Side-chain substitutions in a nanobody against DivK

The target is the archaeal polar-differentiation response regulator DivK: MTQMYDNKEISENTKESMTRPKILVVEDNLLNMELVFDILKSLGFVVHGAINGEEAIKMVENEHYDLILMDIELPGKDGISAIRIIKSKPGYNDVPTIALTAFAMKGDREKFLAAGFDDYIAKPIDVPGFMKQMQKYKKS

The starting nanobody, numbered sequentially rather than by an antibody scheme, is: QLQLVESGGGLVQAGGSMRLSCAASGTFYIKLMGWHRQAPGKQRELVAKISSGGTSYDDSVKGRFTISRDNTKNTVYLQMNSLKVEDTAVYYCAALPGSTYDRAYWGQGTQVTVSS

Structure prediction before any mutation:
């Protein structure tokens, strides 16, 4: 039996659009999570948060997400391991996965692609660049 | 709605100690709690956080600050020892509830002033 999220209970009287893509944001720095949430919501996405890879894996088992945005510097368990597990699950092989990283140096892109990420976003987040980058996911 | 109330700030001499508290309202499960700070003219920055997965600290406070949590009260504490003038800031409590809420919650902040 799938447990209902509190967000669903809180918004029971609010009409939800079935066409709004859902994004799972995996981040345990609440400043970064809040900024990402605000930007993604302003672009029309539904956003949910997880604080580590283990929680993210459980969340994708209970609900489908159209995109996963993963901080790869999470303590204890890296985002690379979590994305590999998630991408192996039914329905997730083609779900876009984007790394959040403090490292945006030459060569880091190939490292993230080899790990199974489809793209990356450097921290600190460049708001206009991030908004532009995310526009291509609004209609999937 | 989840509300966070900080307490325990004030004035302290360099080298001294201070303990901050932050109580979360209600019986919500809170999966992450933490402290951020904002010094004059600077951006808000993470100081410490705590979850079921453990604790984490900014490098500038490691060994001097300790975060702890009383899960029966949904209250987080920040014990600050060996305080320095550069620790002067407004300290904000932050929390993420255990459900899939689409936002973090913040307190209104408490001033900590460290004098030389």
């Amino acid at each position: 039996m799938t447990q209902m999220y509190d967000n669903k209970e809180i918004s029971e009287n609010t009409k939800e659009s079935m066409t709004r893509p859902k994004i799972l944001v995996v981040e345990d720095n609440l400043l970064n999570m809040e900024l990402v949430f605000d930007i993604l919501k302003s672009l029309g996405f539904v956003v949910h948060g997880a604080i580590n890879g283990e929680e993210a894996i459980k969340m994708v088992e209970n609900e489908h997400y159209d995109l996963i945005l993963m901080d790869i510097e999470l303590p204890g368990k890296d985002g690379i391991s979590a994305i590999r597990i998630i991408k192996s699950k039914p329905g997730y092989n083609d779900v876009p996965t984007i790394a959040l990283t403090a490292f945006a140096m030459k060569g880091d892109r190939e490292k993230f692609l080899a790990a199974g990420f489809d793209d990356y976003i450097a921290k600190p987040i460049d708001v206009p660049g991030f908004m532009k980058q995310m526009q291509k996911y609004k209609k999937s | 709605q989840l509300q966070l109330v900080e307490s325990g700030g004030g004035l302290v001499q360099a080298g001294g100690s201070m303990r901050l508290s932050c109580a979360a309202s209600g019986t919500f499960y809170i999966k992450l709690m933490g402290w951020h700070r904002q010094a004059p003219g600077k951006q808000r920055e993470l100081v410490a956080k705590i979850s079921s997965g453990g604790t984490s600290y900014d490098d500038s406070v490691k060994g001097r600050f300790t975060i702890s949590r009383d899960n029966t009260k949904n209250t987080v504490y920040l014990q600050m020892n060996s305080l320095k003038v550069e620790d002067t800031a407004v300290y904000y409590c932050a929390a993420l509830p255990g459900s899939t809420y689409d936002r973090a919650y913040w307190g209104q902040g408490t001033q900590v002033t460290v004098s030389s």

All structures here are computer models, and each effect on binding is predicted from them rather than measured.

We begin by changing the nanobody's alanine 94 to lysine. Ala94, at the base of CDR3, only grazes the target's Leu30. The substitution is expected to reduce affinity sharply, and the variant has no reliable bound model. A long, charged side chain probably cannot be accommodated so near this leucine.

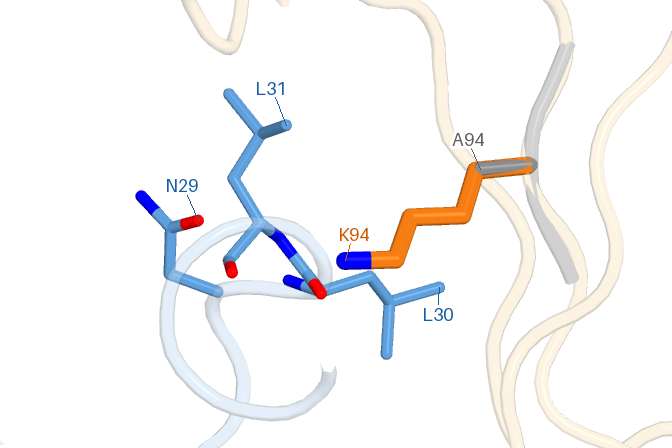
Alanine 94 (gray) to lysine (orange), overlaid on the parent's pose, with target Asn29, Leu30 and Leu31 in blue. These views use one predicted model apiece and draw its polar contacts as dashes; only those that persist from model to model count as bonds in the text.

In CDR1, a variant changes lysine 31 to tyrosine. Lys31 hydrogen-bonds to the backbone of target Gly49, lies against Ile51 and Glu55, and forms a salt bridge with that glutamate. The variant is predicted to bind far worse than its parent, the best design so far. Its placement is uncertain, but losing the charge that pairs with Glu55 is a likely cause.

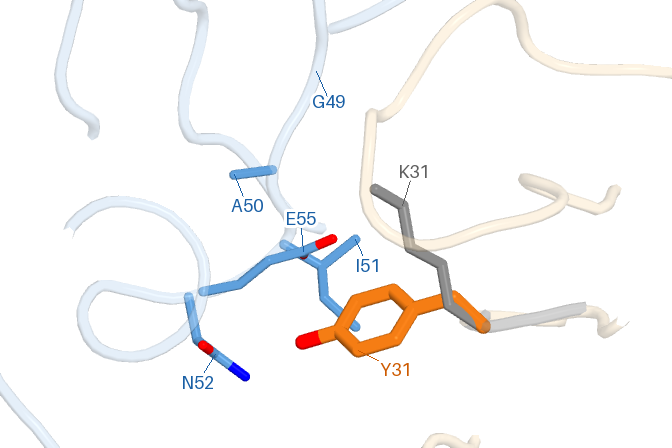
Lysine 31 to tyrosine, overlaid on the parent's pose, with target Gly49, Ile51 and Glu55.

Next comes arginine 103 to proline, at a CDR3 position that lightly touches target Phe37 and Lys41. This is predicted to be very harmful, and no convincing complex emerges. With so little direct contact to lose, the cost may come from proline's ring restricting the loop's backbone.

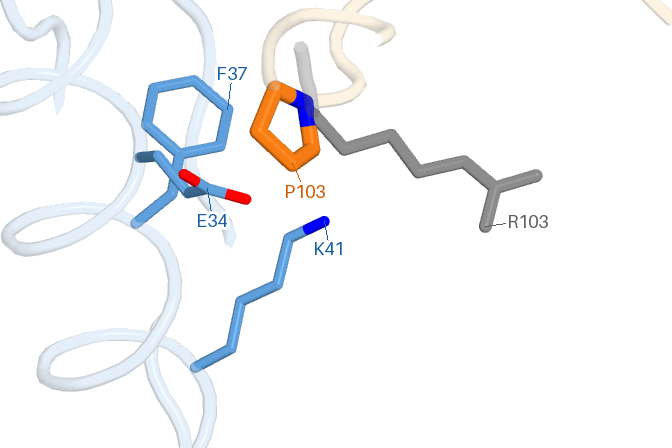
Arginine 103 to proline, with target Glu34, Phe37 and Lys41.

Thr100, also in CDR3, rests against target His48. Changing threonine 100 to histidine is predicted to be harmless but no real help, so the parent stays. The histidine makes no consistent target contact, which suggests that the threonine's contact contributes little.

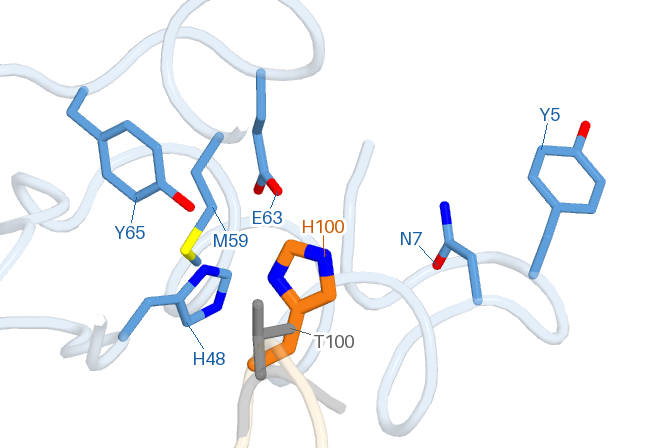
Threonine 100 to histidine, with target His48, Met59 and Glu63.

Now consider alanine 95 to histidine. This CDR3 alanine just reaches target Leu30. A large loss of affinity is expected, and the modelling settles on no trustworthy arrangement. There is probably too little room for a ring at the foot of the loop.

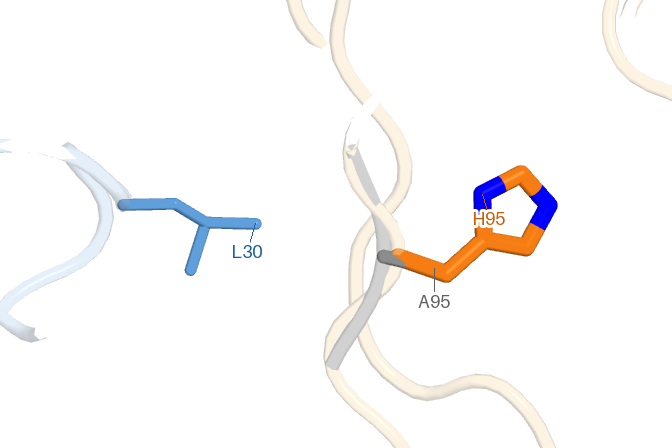
Alanine 95 to histidine, overlaid on the parent's pose, with target Leu30.

Its CDR3 neighbor Leu96 sits against Leu30 and Met33 on a target helix. With leucine 96 changed to arginine, the nanobody is predicted to bind much worse. It cannot be placed with confidence, plausibly because a charged group is poorly suited to two nonpolar partners.

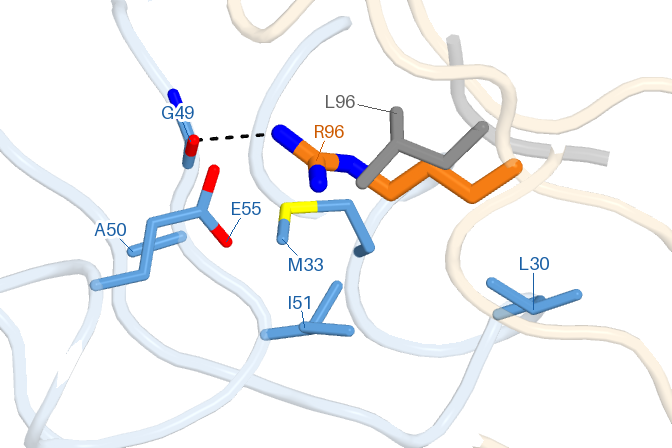
Leucine 96 to arginine, with target Leu30, Met33 and Ile51.

Changing leucine 96 to asparagine alters the same contact with target Leu30 and Met33. This is expected to reduce affinity greatly, again without a dependable complex. Asparagine is neutral and close to leucine in size, so the two variants together suggest that this position needs hydrophobic character.

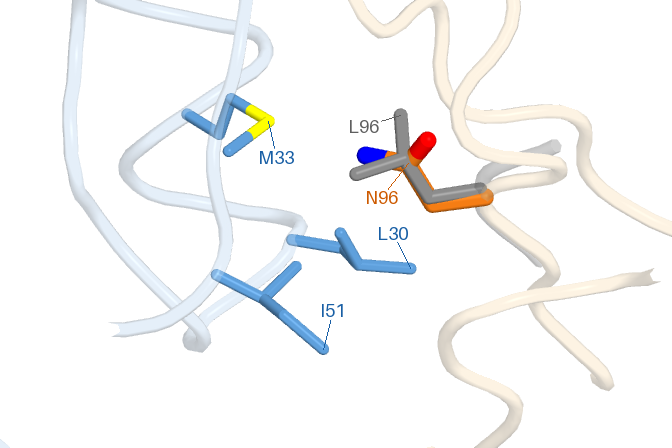
Leucine 96 to asparagine, overlaid on the parent's pose, with target Leu30, Met33 and Ile51.

Another variant changes threonine 100 to tyrosine, where the threonine meets target His48. It is predicted to bind better and becomes the parent. Tyr100 also lies against His48, and its broad ring may fit that surface better in the present loop. Histidine gave no such gain, so a ring alone seems insufficient.

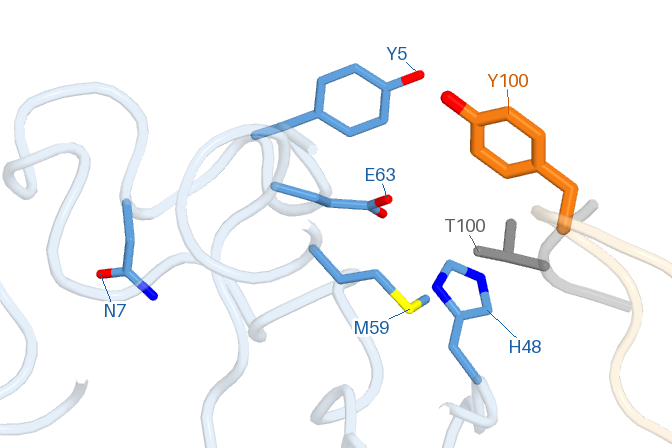
Threonine 100 to tyrosine, with target His48, Met59 and Glu63.

In this parent, CDR3's Asp102 makes a backbone hydrogen bond to target Lys41 and contacts both Lys41 and Val47. Changing aspartate 102 to valine is predicted to be very harmful. No reliable binding geometry is found. Valine removes a negative charge near the lysine, and its branching may also disturb the loop.

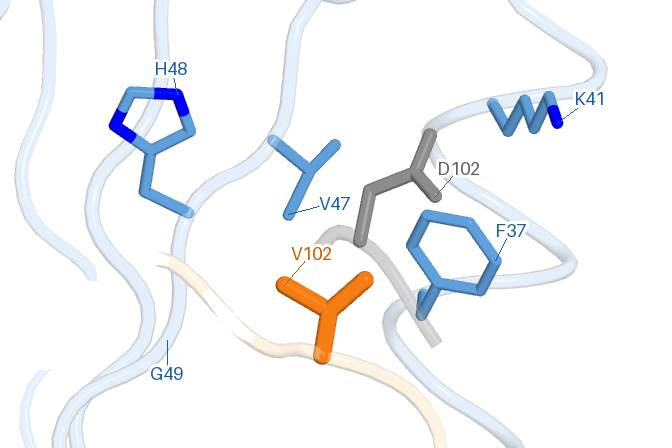
Aspartate 102 to valine, with target Phe37, Lys41 and Val47.

Further along CDR3, Ala104 brushes target Leu30 and Glu34. The substitution of alanine 104 to leucine is expected to reduce affinity steeply. The bound position becomes uncertain, so contacts cannot tell us why, though leucine's forked end may fit poorly against the helix.

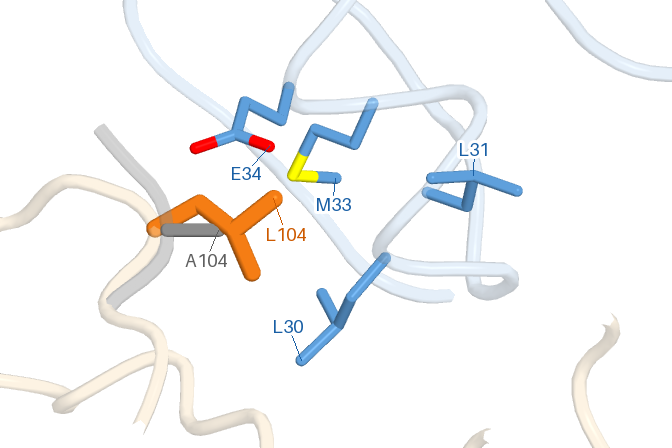
Alanine 104 to leucine, overlaid on the parent's pose, with target Leu30, Met33 and Glu34.

In CDR2, changing lysine 49 to glutamate replaces a residue that touches target Asp28 and forms a salt bridge with it. The variant is predicted to bind far worse and yields no credible complex. The simplest reading is that an attraction has become a repulsion between two acids.

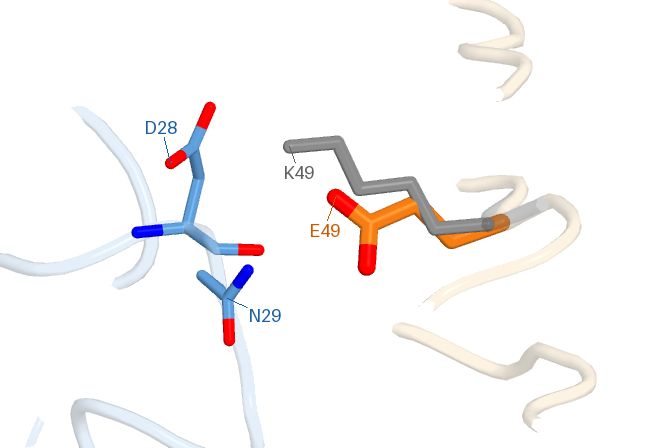
Lysine 49 to glutamate, with target Asp28 and Asn29.

The nanobody's Ala94 sits against target Leu30 in the current parent. Changing alanine 94 to isoleucine is predicted to be strongly harmful, leaving no well-defined bound structure. Since both a charged and a nonpolar replacement fare badly, size is the likely problem.

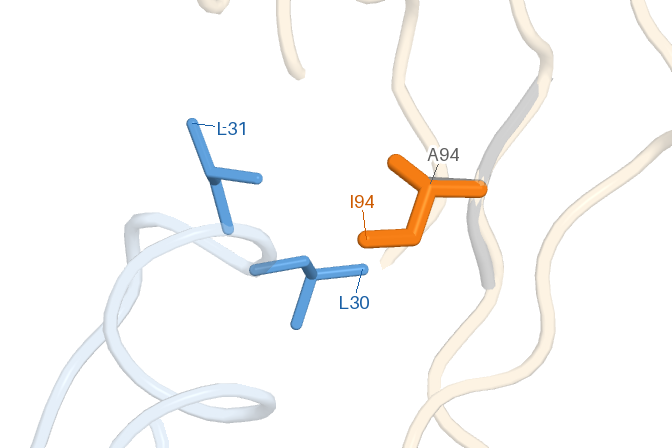
Alanine 94 to isoleucine, overlaid on the parent's pose, with target Leu30 and Leu31.

Next is alanine 104 to isoleucine, where the alanine has only glancing contact with target Leu30 and Glu34. This is expected to enhance affinity and is carried forward with Tyr100. Ile104 nestles against target Leu30, Met33, Glu34 and Phe37. Elsewhere in the nanobody, His36 gains contact with target Leu31, Lys49 gains a hydrogen bond to the backbone of target Asp28, and Trp106 loses contact with target Leu30. Isoleucine branches closer to the backbone than its isomer leucine, so shape probably explains their opposite outcomes.

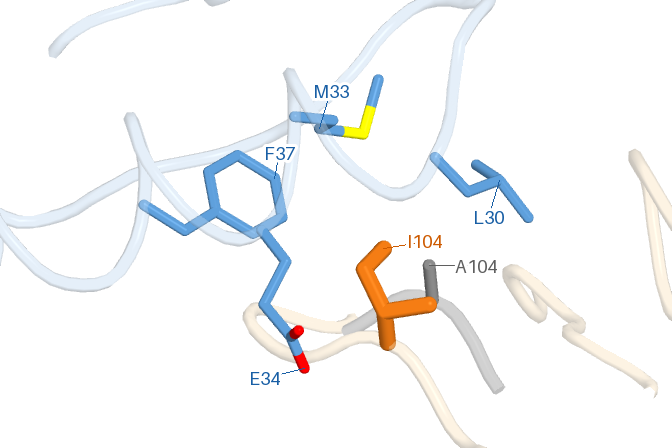
Alanine 104 to isoleucine, with target Leu30, Met33, Glu34 and Phe37.

Tyr101 in CDR3 skims target Phe37, Val47 and Gly49. Changing tyrosine 101 to serine is predicted to be helpful, and this variant becomes the parent. Ser101 only lightly touches those residues and target His48, while the nanobody's Tyr100 takes over from its Ser99 against target Met59. These contacts do not clearly explain the gain; a smaller side chain may let the loop settle more comfortably.

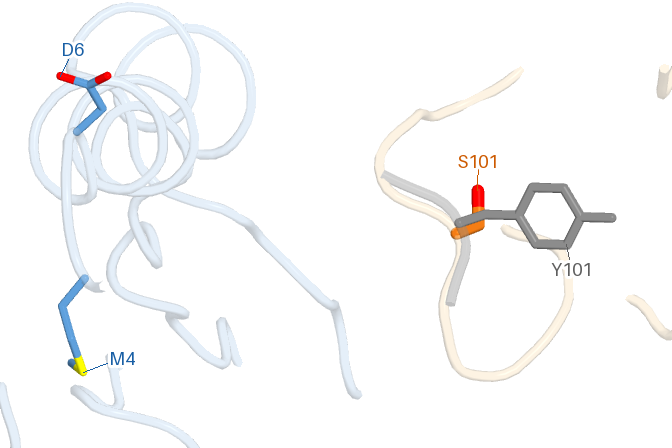
Tyrosine 101 to serine, with target Met4 and Asp6.

Changing alanine 95 to glycine removes a methyl group from a residue in marginal contact with target Leu30. Predicted affinity is essentially unchanged, and the parent is kept. Gly95 retains the faint contact. Taken with the histidine variant, this suggests that the methyl is dispensable but extra bulk is costly.

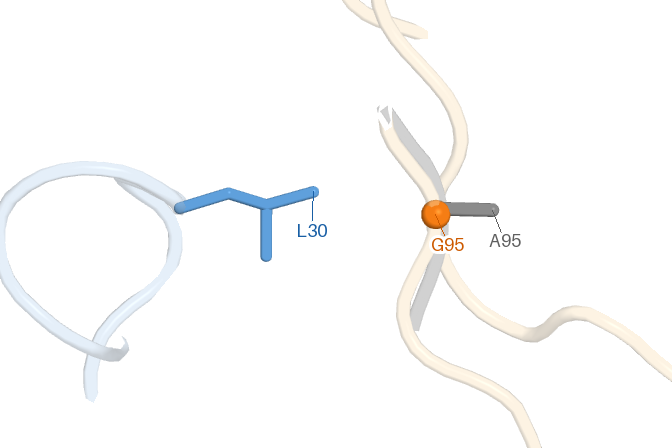
Alanine 95 to glycine, with target Leu30.

The nanobody's Asp102 now contacts target Val47 and still hydrogen-bonds through its backbone to target Lys41. With aspartate 102 changed to tyrosine, the variant is predicted to bind much worse. The hydrogen bond survives, but the Val47 contact goes, as does that between nanobody Leu32 and target Asp28. As with valine, losing a compact acidic side chain near Lys41 may be responsible.

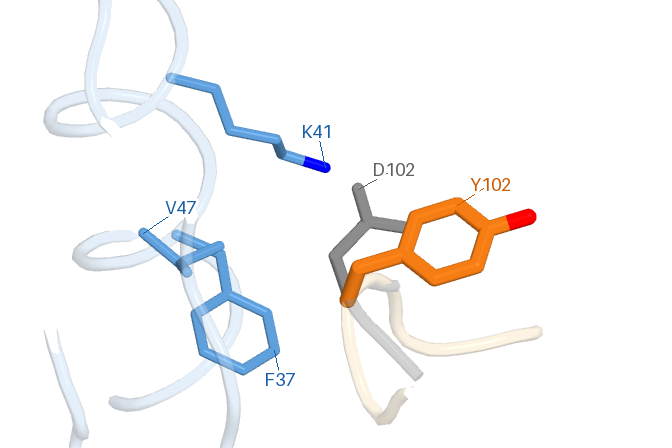
Aspartate 102 to tyrosine, with target Phe37, Lys41 and Val47.

The parent's Tyr100 lies against target His48 and Met59. Changing tyrosine 100 to threonine, the starting residue, is predicted to make little difference, so the parent keeps its tyrosine. Thr100 scarcely reaches His48, but nanobody Ser101 now meets target Gly49 and forms a backbone-to-backbone hydrogen bond with it. This may compensate for the ring, which would explain why tyrosine's earlier advantage disappears in this background.

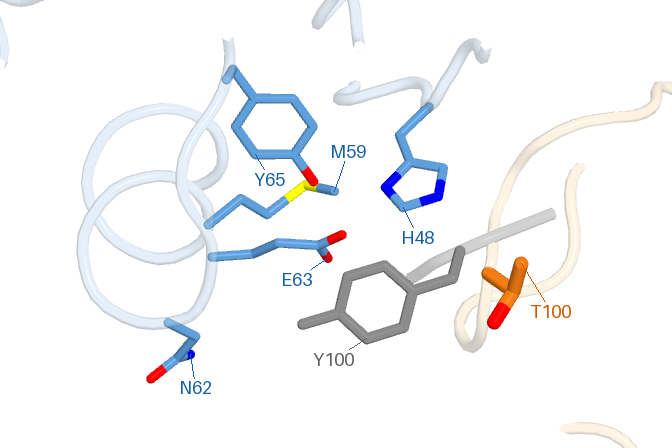
Tyrosine 100 to threonine, with target His48, Met59 and Glu63.

The best design combines threonine 100 to tyrosine, tyrosine 101 to serine and alanine 104 to isoleucine. It is predicted to bind far better than the start, and its interface is modelled with confidence. Its sequence is: QLQLVESGGGLVQAGGSMRLSCAASGTFYIKLMGWHRQAPGKQRELVAKISSGGTSYDDSVKGRFTISRDNTKNTVYLQMNSLKVEDTAVYYCAALPGSYSDRIYWGQGTQVTVSS

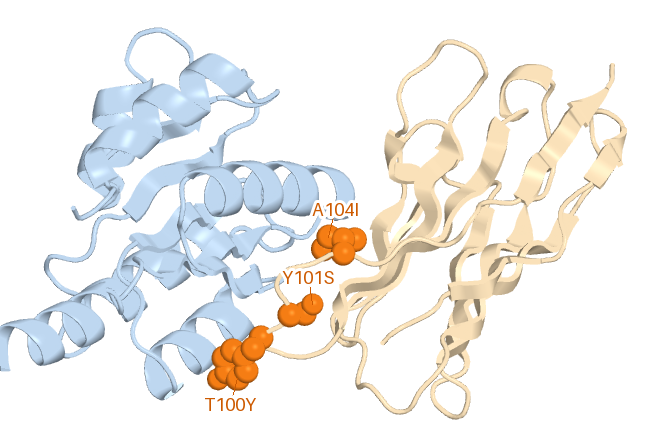
The final complex, with the target pale blue, the nanobody pale orange and the side chains that differ from the start as orange spheres.

The predictions favor a binder that covers DivK's helical patch around Leu30 and Met33 with well-fitted nonpolar side chains: leucine at 96 and isoleucine at 104. The nanobody's Leu32 and its framework residues His36, Arg44 and Trp106 also meet this helix, although no variant tests them. Around that patch, the models favor Lys31 opposite target Glu55, Lys49 opposite target Asp28, and Asp102 near target Lys41. Serine is preferred to tyrosine at 101, and with Ser101 and Ile104 present, either tyrosine or threonine serves at 100.

The predictions argue against adding bulk at binder positions 94 and 95, putting a polar or charged residue at 96, and removing the charges at 31, 49 and 102. They also disfavor proline at 103 and leucine at 104, where a side chain appears to need a matching shape as well as a nonpolar surface.